# Substitutions in a nanobody designed against a LytTR family regulator

The target was a LytTR family transcriptional regulator from Lacihabitans.

Target sequence: MKTKTREIVPNEIIHLVADINYTTIYFKDGTSFYSSYALGHFEKKHKLPSNFLRINRSIIINTDFLGKVKNEAGKMYAYLQNGNCFKISRRRTFLFSEFD

Starting nanobody (VHH), numbered sequentially rather than by an antibody scheme: QVQLVESGGGLVQAGGSLRLSCAASGSDFRFVRRGWYRQAPGKQRELVAAILSSRFIYYADSVKGRFTISRDNAKNTVYLQMNSLKPGDTAVYYCNLASVDYDDDYEYWGQGTQVTVSS

Here is the predicted structure of the unmutated complex.
């Protein structure tokens, strides 16, 4: 049973995923934590260090765990070191264009 | 209302070193991407180095092994250490900082600092 008071250490987070009004936080050890805050809360008010980046409507990634970026048929994707892959929204591709 | 202060450019002999700095002030934005571009006369501006994280860093092939990008998040500063400089490194160097937020994306450019490498 996970407690609601788990201390969140940012350097253990790989990515965060939105679900309507709440957020699932994924850790590098393979565990997860369910937060009652929406994803925008973590992005706003500097709740997360600058190495965290919202790459689309649903996903914030920890760029310290970013493995590669690939342009596939005009769409850009972020591949995390754990193998997860997420689409980068068009408005955010400028951040990554020289890294693929 | 972000203000960028670039420093560290100048004239140096080939084989020498320079360290460029670019500090952002007047804002509490967090910068998620920081980079250095350069433009030599008659050439297109090119990306020299960029940093997203301590483990996700880009260097142009022409500067790999000689240049090192680094950052100080607490000071909103990005650095470019340039070693073993060559006359071909002569250019105006521009820092580029990107801040993204839930509602807003911002990209900032410095006014440029001249680096001249004499043979």
């Amino acid at each position: 049973m996970k407690t609601k008071t788990r201390e969140i250490v940012p350097n253990e987070i790989i990515h965060l995923v939105a679900d309507i009004n709440y957020t699932t936080i994924y850790f590098k050890d393979g565990t997860s934590f369910y937060s009652s805050y929406a994803l925008g809360h973590f992005e706003k008010k500097h709740k997360l260090p600058s190495n965290f980046l919202r790459i689309n409507r649903s996903i914030i990634i920890n760029t310290d765990f970013l493995g590669k970026v690939k342009n596939e048929a005009g769409k850009m994707y972020a591949y995390l070191q754990n193998g997860n892959c997420f689409k980068i929204s068009r408005r955010r591709t400028f951040l990554f264009s020289e890294f693929d | 209302q972000v203000q960028l202060v670039e420093s560290g450019g100048g004239l140096v002999q080939a084989g020498g070193s320079l360290r460029l700095s670019c500090a952002a002030s007047g804002s509490d934005f967090r910068f998620v991407r920081r980079g250095w571009y350069r433009q030599a006369p008659g050439k297109q501006r090119e990306l020299v180095a960029a940093i997203l994280s301590s483990r996700f860093i880009y260097y142009a092939d022409s500067v790999k092994g000689r240049f090192t990008i680094s950052r100080d998040n607490a000071k909103n500063t990005v650095y470019l250490q340039m070693n073993s400089l060559k006359p071909g490194d002569t250019a105006v160097y521009y820092c580029n900082l990107a801040s993204v937020d839930y509602d807003d994306d911002y990209e900032y450019w410095g006014q440029g600092t001249q680096v001249t490498v004499s043979s």

All structures and binding outcomes described here were computed, and none was measured.

## Design 1

Arg33Ile/Ser54Leu/Arg55Lys made a much poorer predicted binder than the starting nanobody, which remained the working design. In CDR1, Arg33 had formed a salt bridge with target Glu98 and hydrogen-bonded to the backbone of target Leu95, neither of which an isoleucine side chain can do. In CDR2, the Ser54 backbone had bonded to target Asp64, while Arg55 was peripheral. The variant could not be placed reliably, so the cause remained uncertain.

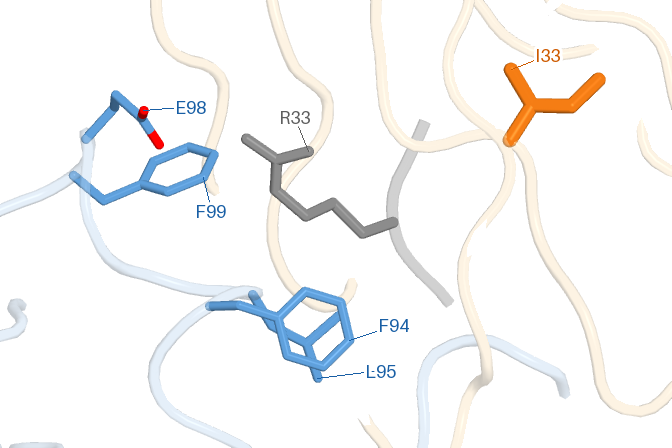
Arg33Ile near target Leu95 and Glu98, with the old side chain in gray, the new one in orange and target residues in blue. Only one of the repeated predictions is pictured each time, with dashes for its possible hydrogen bonds; some don't hold up in repeat predictions, and the text doesn't count them.

## Design 2

Predicted affinity decreased sharply with Val32Ala/Ile51Gly/Leu52His/Tyr102Asn, and the set was discarded. Binder Val32 had rested against target Leu53 and Leu95, and binder Leu52 against target Phe96 and Phe99. Shrinking one and making the other polar may have weakened this hydrophobic contact. Without a dependable model of the complex, effects of the flexible Gly51 or of Asn102 in CDR3 could not be excluded.

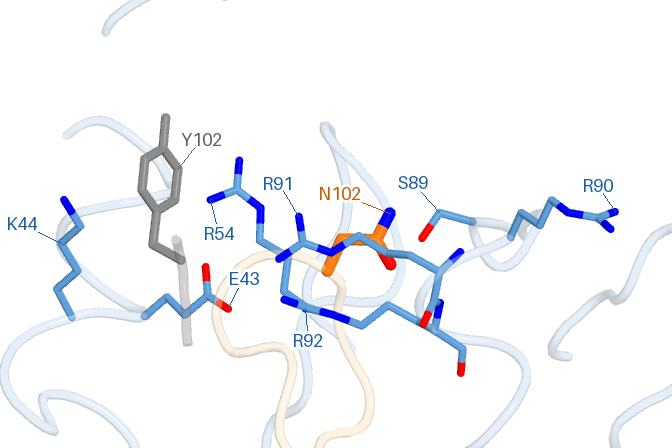
Tyr102Asn beside target Glu43, Lys44 and Arg54.

## Design 3

Arg30Met/Ile51Arg/Asp101Ala/Tyr102Leu greatly reduced predicted binding and was not retained. Binder Arg30 had hydrogen-bonded to the backbone of target Pro49 and Phe52, while binder Asp101 and Tyr102 had bonded through their backbones to target Arg92 and Glu43, respectively. No clear binding mode emerged. Binder Ile51 had only grazed the target, but this position usually faces the nanobody core, where a charge could disturb CDR2.

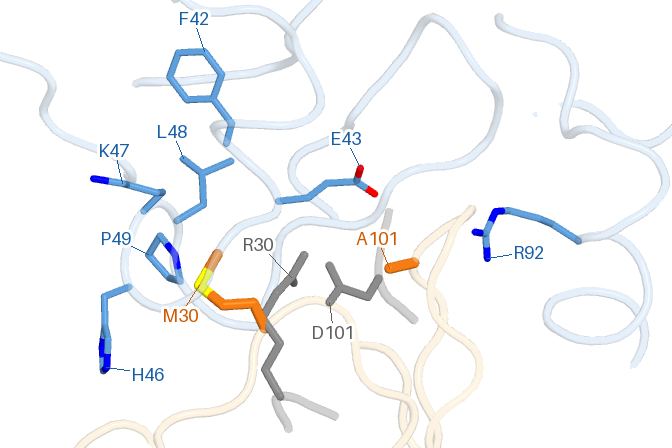
Arg30Met and Asp101Ala with target His46, Pro49 and Arg92.

## Design 4

Predicted binding was essentially unchanged by Arg30Ser/Ser54Thr/Asp101Gly/Tyr102Pro, so the starting sequence was kept. Binder Ser30 lost the arginine's hydrogen bonds, Thr54 lost the bond to target Asp64, and Pro102 gave up most of the tyrosine's contact with target Glu43, Lys44 and Arg54. In possible compensation, the Gly101 backbone bonded to both target Arg91 and Arg92, and binder Asp105 settled against the same arginines.

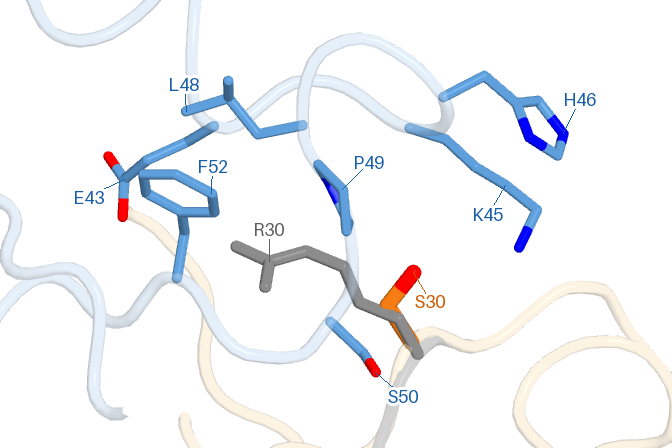
Arg30Ser near target His46, Pro49, Ser50 and Phe52.

## Design 5

Phe31Leu/Arg34Thr/Ser53Thr/Asp103Ser left predicted affinity about the same and was not adopted. Binder positions 31, 34 and 103 had little contact with the target before or after. Binder Ser53 had engaged target Thr63 and Asp64, whereas Thr53 packed and hydrogen-bonded only with Thr63, suggesting that this link to Asp64 was dispensable.

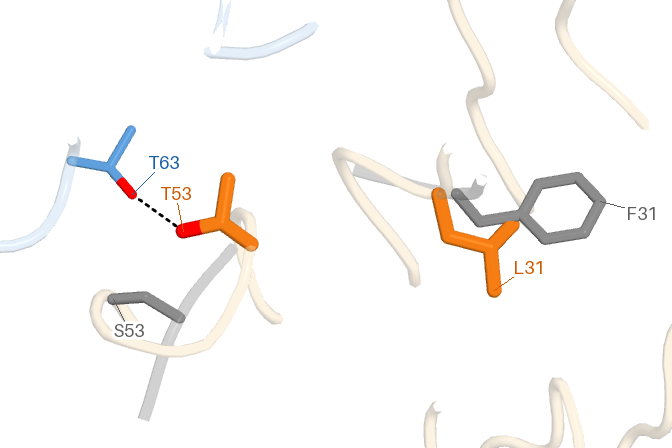
Ser53Thr and Phe31Leu, shown with target Thr63.

## Design 6

With Asp28Thr/Phe31Tyr/Asp101Trp/Tyr102Ile, the nanobody was a far poorer predicted binder, and the working design stood. Binder Asp28, Asp101 and Tyr102 had used their backbones to bond to target His46, Arg92 and Glu43, respectively. A bulky tryptophan next to a β-branched isoleucine might have reshaped CDR3, although the modelled complex was too uncertain to show this.

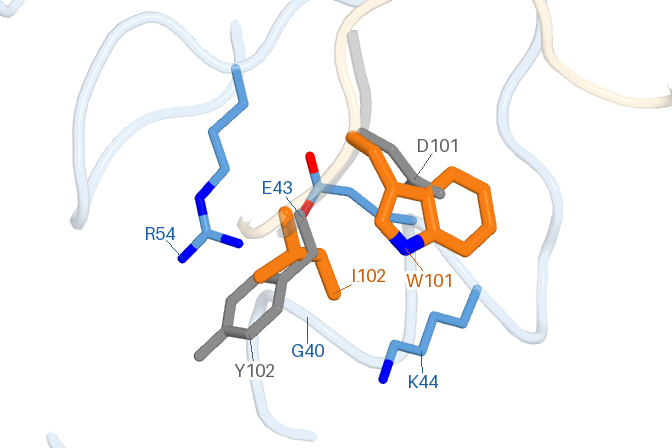
Tyr102Ile and Asp101Trp with target Glu43, Lys44 and Arg54.

## Design 7

Ile51Phe/Phe56Leu/Tyr58Phe caused a large decrease in predicted affinity and was dropped. Binder Phe56 had lain across target Leu66, Gly67, Lys68 and Phe99, and binder Tyr58 had also met Phe99. Leucine may have covered this surface less well than a flat ring, or the larger Phe51 may have displaced CDR2. No trustworthy structure was obtained to distinguish these possibilities.

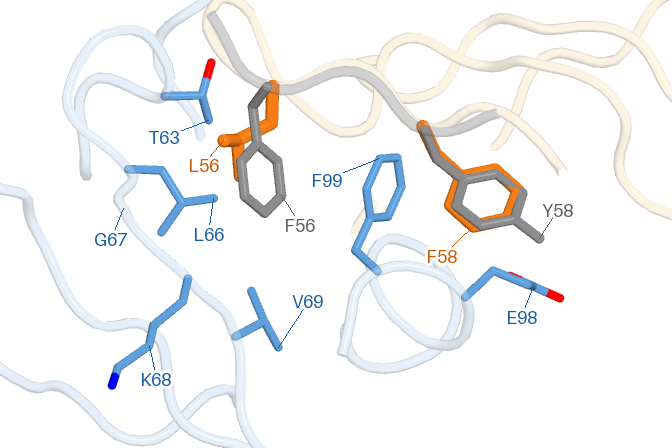
Phe56Leu and Tyr58Phe near target Leu66, Gly67, Lys68 and Phe99.

## Design 8

Predicted binding was reduced by Ala50Phe/Asp101Met/Tyr102Phe, which was not carried forward. Binder Phe50 reached target Glu98 as well as Phe99, but binder Arg33 lost its salt bridge to the former and Leu52 its packing on the latter, suggesting that the ring crowded its neighbours. In CDR3, the backbone hydrogen bonds to target Arg92 and Glu43 also disappeared.

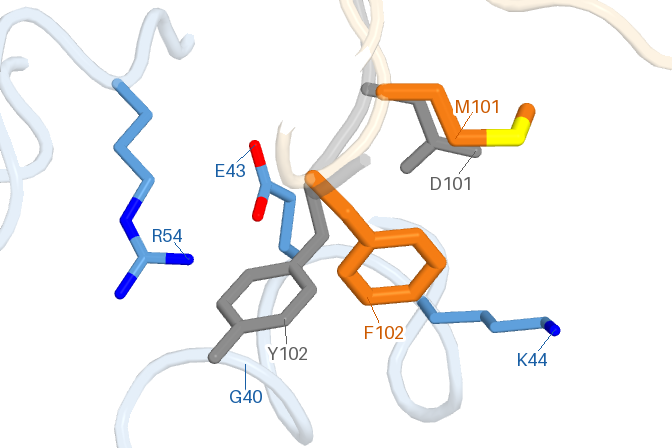
Tyr102Phe and Asp101Met with target Glu43, Lys44 and Arg54.

## Design 9

Arg30Val/Ser53Lys/Asp104Asn/Asp105Arg gave a comparable predicted binder and did not replace the working design. Binder Val30 largely withdrew from target Ser50, while the long Lys53 reached over to bond with that residue's backbone. Charge reversal at binder position 105 exchanged salt bridges with target Arg91 and Arg92 for contact with target Phe94. Binder Asp103 then paired with Arg92, which may have offset the loss.

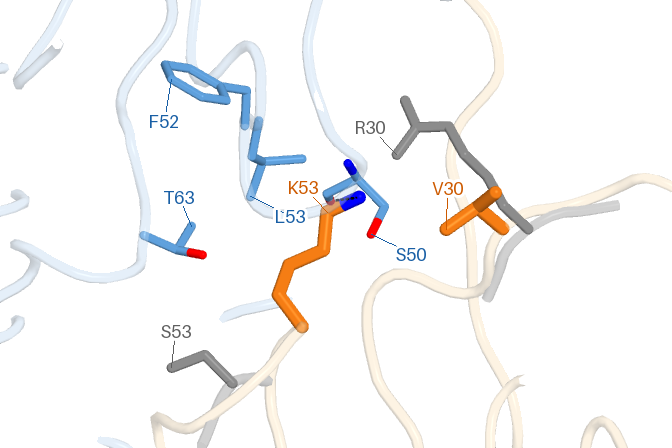
Ser53Lys and Arg30Val with target Ser50, Leu53 and Thr63.

## Design 10

Predicted affinity decreased steeply after Arg30Gln/Leu52Ser/Ser54Tyr/Tyr102Arg, and these substitutions were set aside. The variant's position on the target was unresolved. A small, polar serine at binder position 52 would be a poor partner for target Phe96 and Phe99. Binder Arg102 also put positive charge where tyrosine had touched target Lys44 and Arg54, and Tyr54 added bulk near target Asp64, either of which could have contributed.

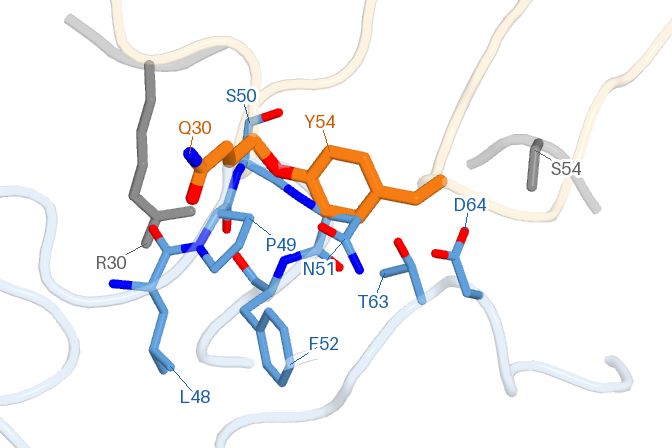
Arg30Gln and Ser54Tyr with target Pro49, Ser50, Phe52 and Asp64.

## Design 11

The Asp28Asn/Leu52Val/Tyr102Phe/Asp105Tyr variant was a poorer predicted binder, leaving the starting sequence in place. Binder Tyr105 lacked the charge that had paired with target Arg91 and Arg92, but design 9 had tolerated losing that aspartate. The shorter Val52 may instead have reached target Phe96 and Phe99 less well, though no reliable complex was available to confirm it.

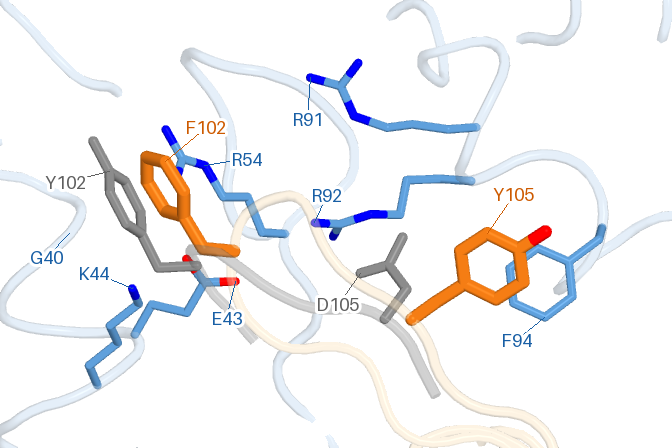
Tyr102Phe and Asp105Tyr with target Glu43, Lys44, Arg91 and Arg92.

## Design 12

Arg30Lys/Leu52Ile/Arg55Ser/Asp101Gly greatly improved predicted binding, and this variant became the working design. Binder Ile52 kept the contacts with target Phe96 and Phe99 and added Thr63. Binder Ser55 hydrogen-bonded to the backbone of target Asp64, which the arginine had only brushed. Gly101 preserved the backbone bond to target Arg92, and binder Asp28 gained contact with target Lys45.

Lys30 retained only the packing against target Ser50. A closer fit of CDR2 was therefore a plausible source of the gain, but no substitution was tested alone.

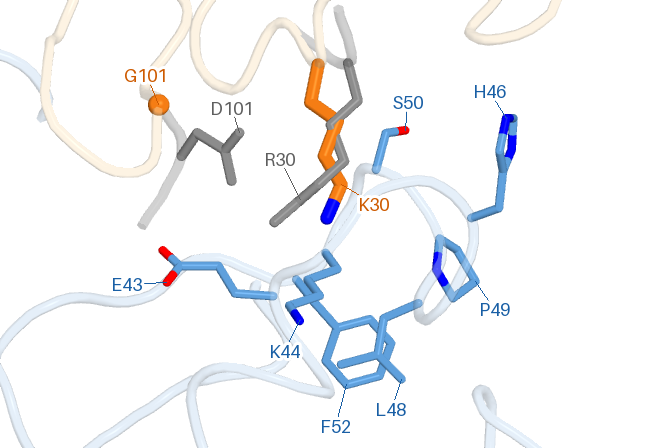
Arg30Lys and Asp101Gly with target His46, Pro49, Ser50 and Phe52.

## Design 13

Predicted affinity increased when Ala98Gly/Tyr102Glu/Asp104Glu/Tyr106Ala was added to design 12, and all four were kept. Binder Gly98 loosened the contact with target Phe94, Ala106 only skirted that ring, and Glu104 made no lasting contact. Binder position 102 was already peripheral in design 12, although glutamate may have suited the nearby target Arg91 electrostatically. Elsewhere, binder Arg33 gained a bond to the backbone of target Ser97, and Asp28 left target Lys45. These contacts did not clearly explain the gain.

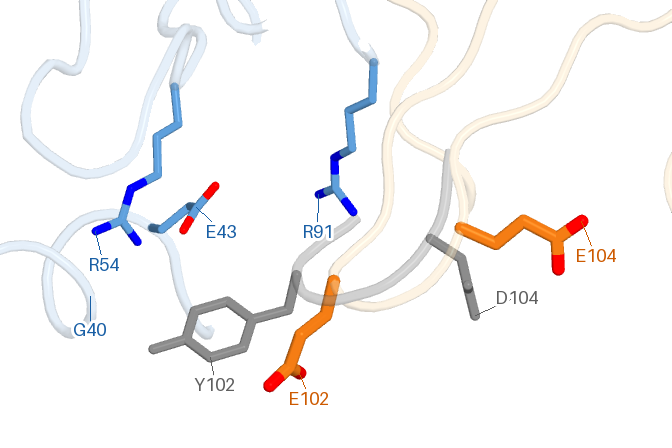
Tyr102Glu and Asp104Glu with target Glu43, Arg54 and Arg91.

## Design 14

Val32Leu/Phe56Trp/Ala106Gln strongly reduced predicted binding relative to design 13, which was retained. Binder Val32 had fitted against target Leu53 and Leu95, and binder Phe56 against target Leu66 through Val69 and Phe99. Both replacements were hydrophobic but larger, so crowding was a possible cause. This remained conjecture because the variant had no well-defined placement.

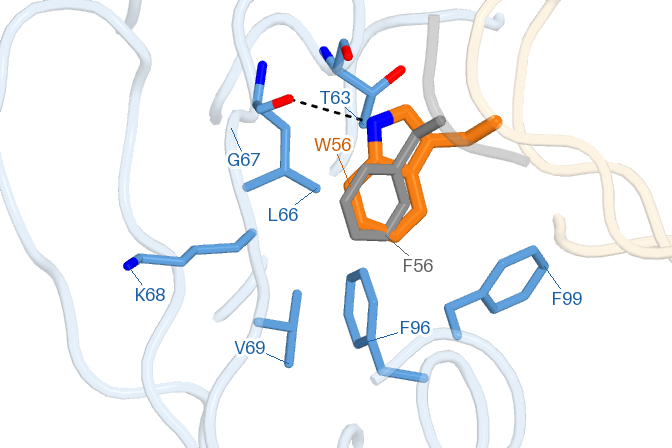
Phe56Trp beside target Leu66, Gly67, Lys68, Val69 and Phe99.

## Design 15

Phe31Ile/Tyr58Lys/Ser99Ala yielded a better predicted binder than design 13 and became the working design. Binder Lys58 still lay against target Phe99, presumably through its aliphatic stem. Binder Ile31 stayed off the target, and Ala99 lightly touched target Phe94 and Leu95.

Nearby, framework Tyr37 gained a hydrogen bond and packing with target Glu98. Binder Arg33 met target Phe99 but lost its bonds to the target backbone at Leu95 and Ser97, and binder Ser53 lost its packing on target Thr63. The benefit may thus have been indirect.

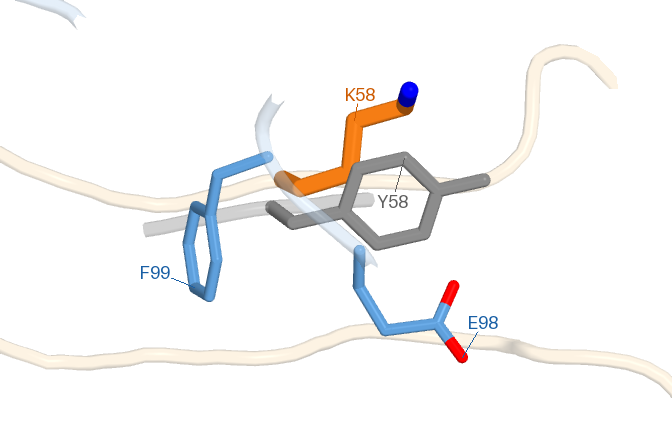
Tyr58Lys beside target Glu98 and Phe99.

## Design 16

With Phe56Gln/Gly98Met/Ala99Leu/Val100Asn, predicted affinity decreased greatly, and design 15 was kept. Binder Gln56 hydrogen-bonded to the backbone of target Leu66 and Gly67 but no longer covered Lys68 and Val69. Binder Asn100 likewise traded packing on target Leu53 and Arg92 for a hydrogen bond to Arg92. Binder Met98 pressed against target Phe94 and Leu95, while Leu99 made no stable contact. Binder Arg33 recovered its salt bridge to target Glu98 but stopped packing on Leu95. The new polar bonds apparently did not repay the lost nonpolar contact.

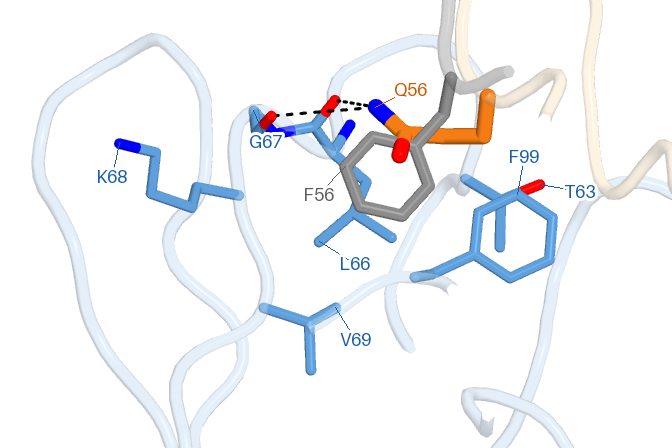
Phe56Gln beside target Leu66, Gly67, Lys68, Val69 and Phe99.

## Final design and preferences of the target

Design 15 was the best overall and a far better predicted binder than the starting nanobody. It combined the substitutions of designs 12, 13 and 15, and its interface was modelled with confidence.

Final sequence: QVQLVESGGGLVQAGGSLRLSCAASGSDFKIVRRGWYRQAPGKQRELVAAIISSSFIKYADSVKGRFTISRDNAKNTVYLQMNSLKPGDTAVYYCNLGAVGEDEDAEYWGQGTQVTVSS

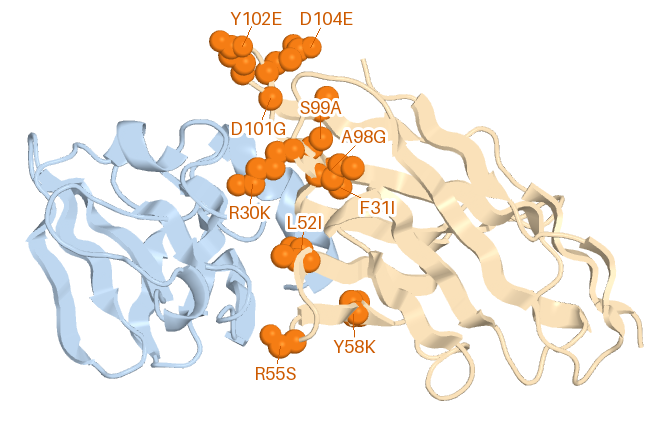
The final complex, with the target in pale blue, the binder in pale orange and side chains that differ from the start as orange spheres.

Because substitutions came in groups, preferences at single positions were inferred. The predictions favored closely sized nonpolar residues over the target's hydrophobic surface: binder Val32 and Val100 on target Leu53, binder Ala50 and Ile52 around target Phe99, and binder Phe56 across target Leu66 through Val69. Binder Arg33 and Lys58 added long side chains against target Phe99.

Around this center, the predictions favored small hydrogen-bonding serines at binder positions 53 and 55 for the target backbone at Thr63 and Asp64, and framework Tyr37 and Leu47 against target Glu98. They also favored an acidic CDR3 with glycine at 101 facing target Arg91 and Arg92, while binder positions 30 and 102 tolerated varied side chains.

The changes to avoid were those seen only in poorer predicted binders, notably polar or shorter residues at binder position 52, resizing Val32, adding bulk at 50 or a large side chain at 54, making position 100 polar, and replacing Arg33, Ile51 or Phe56.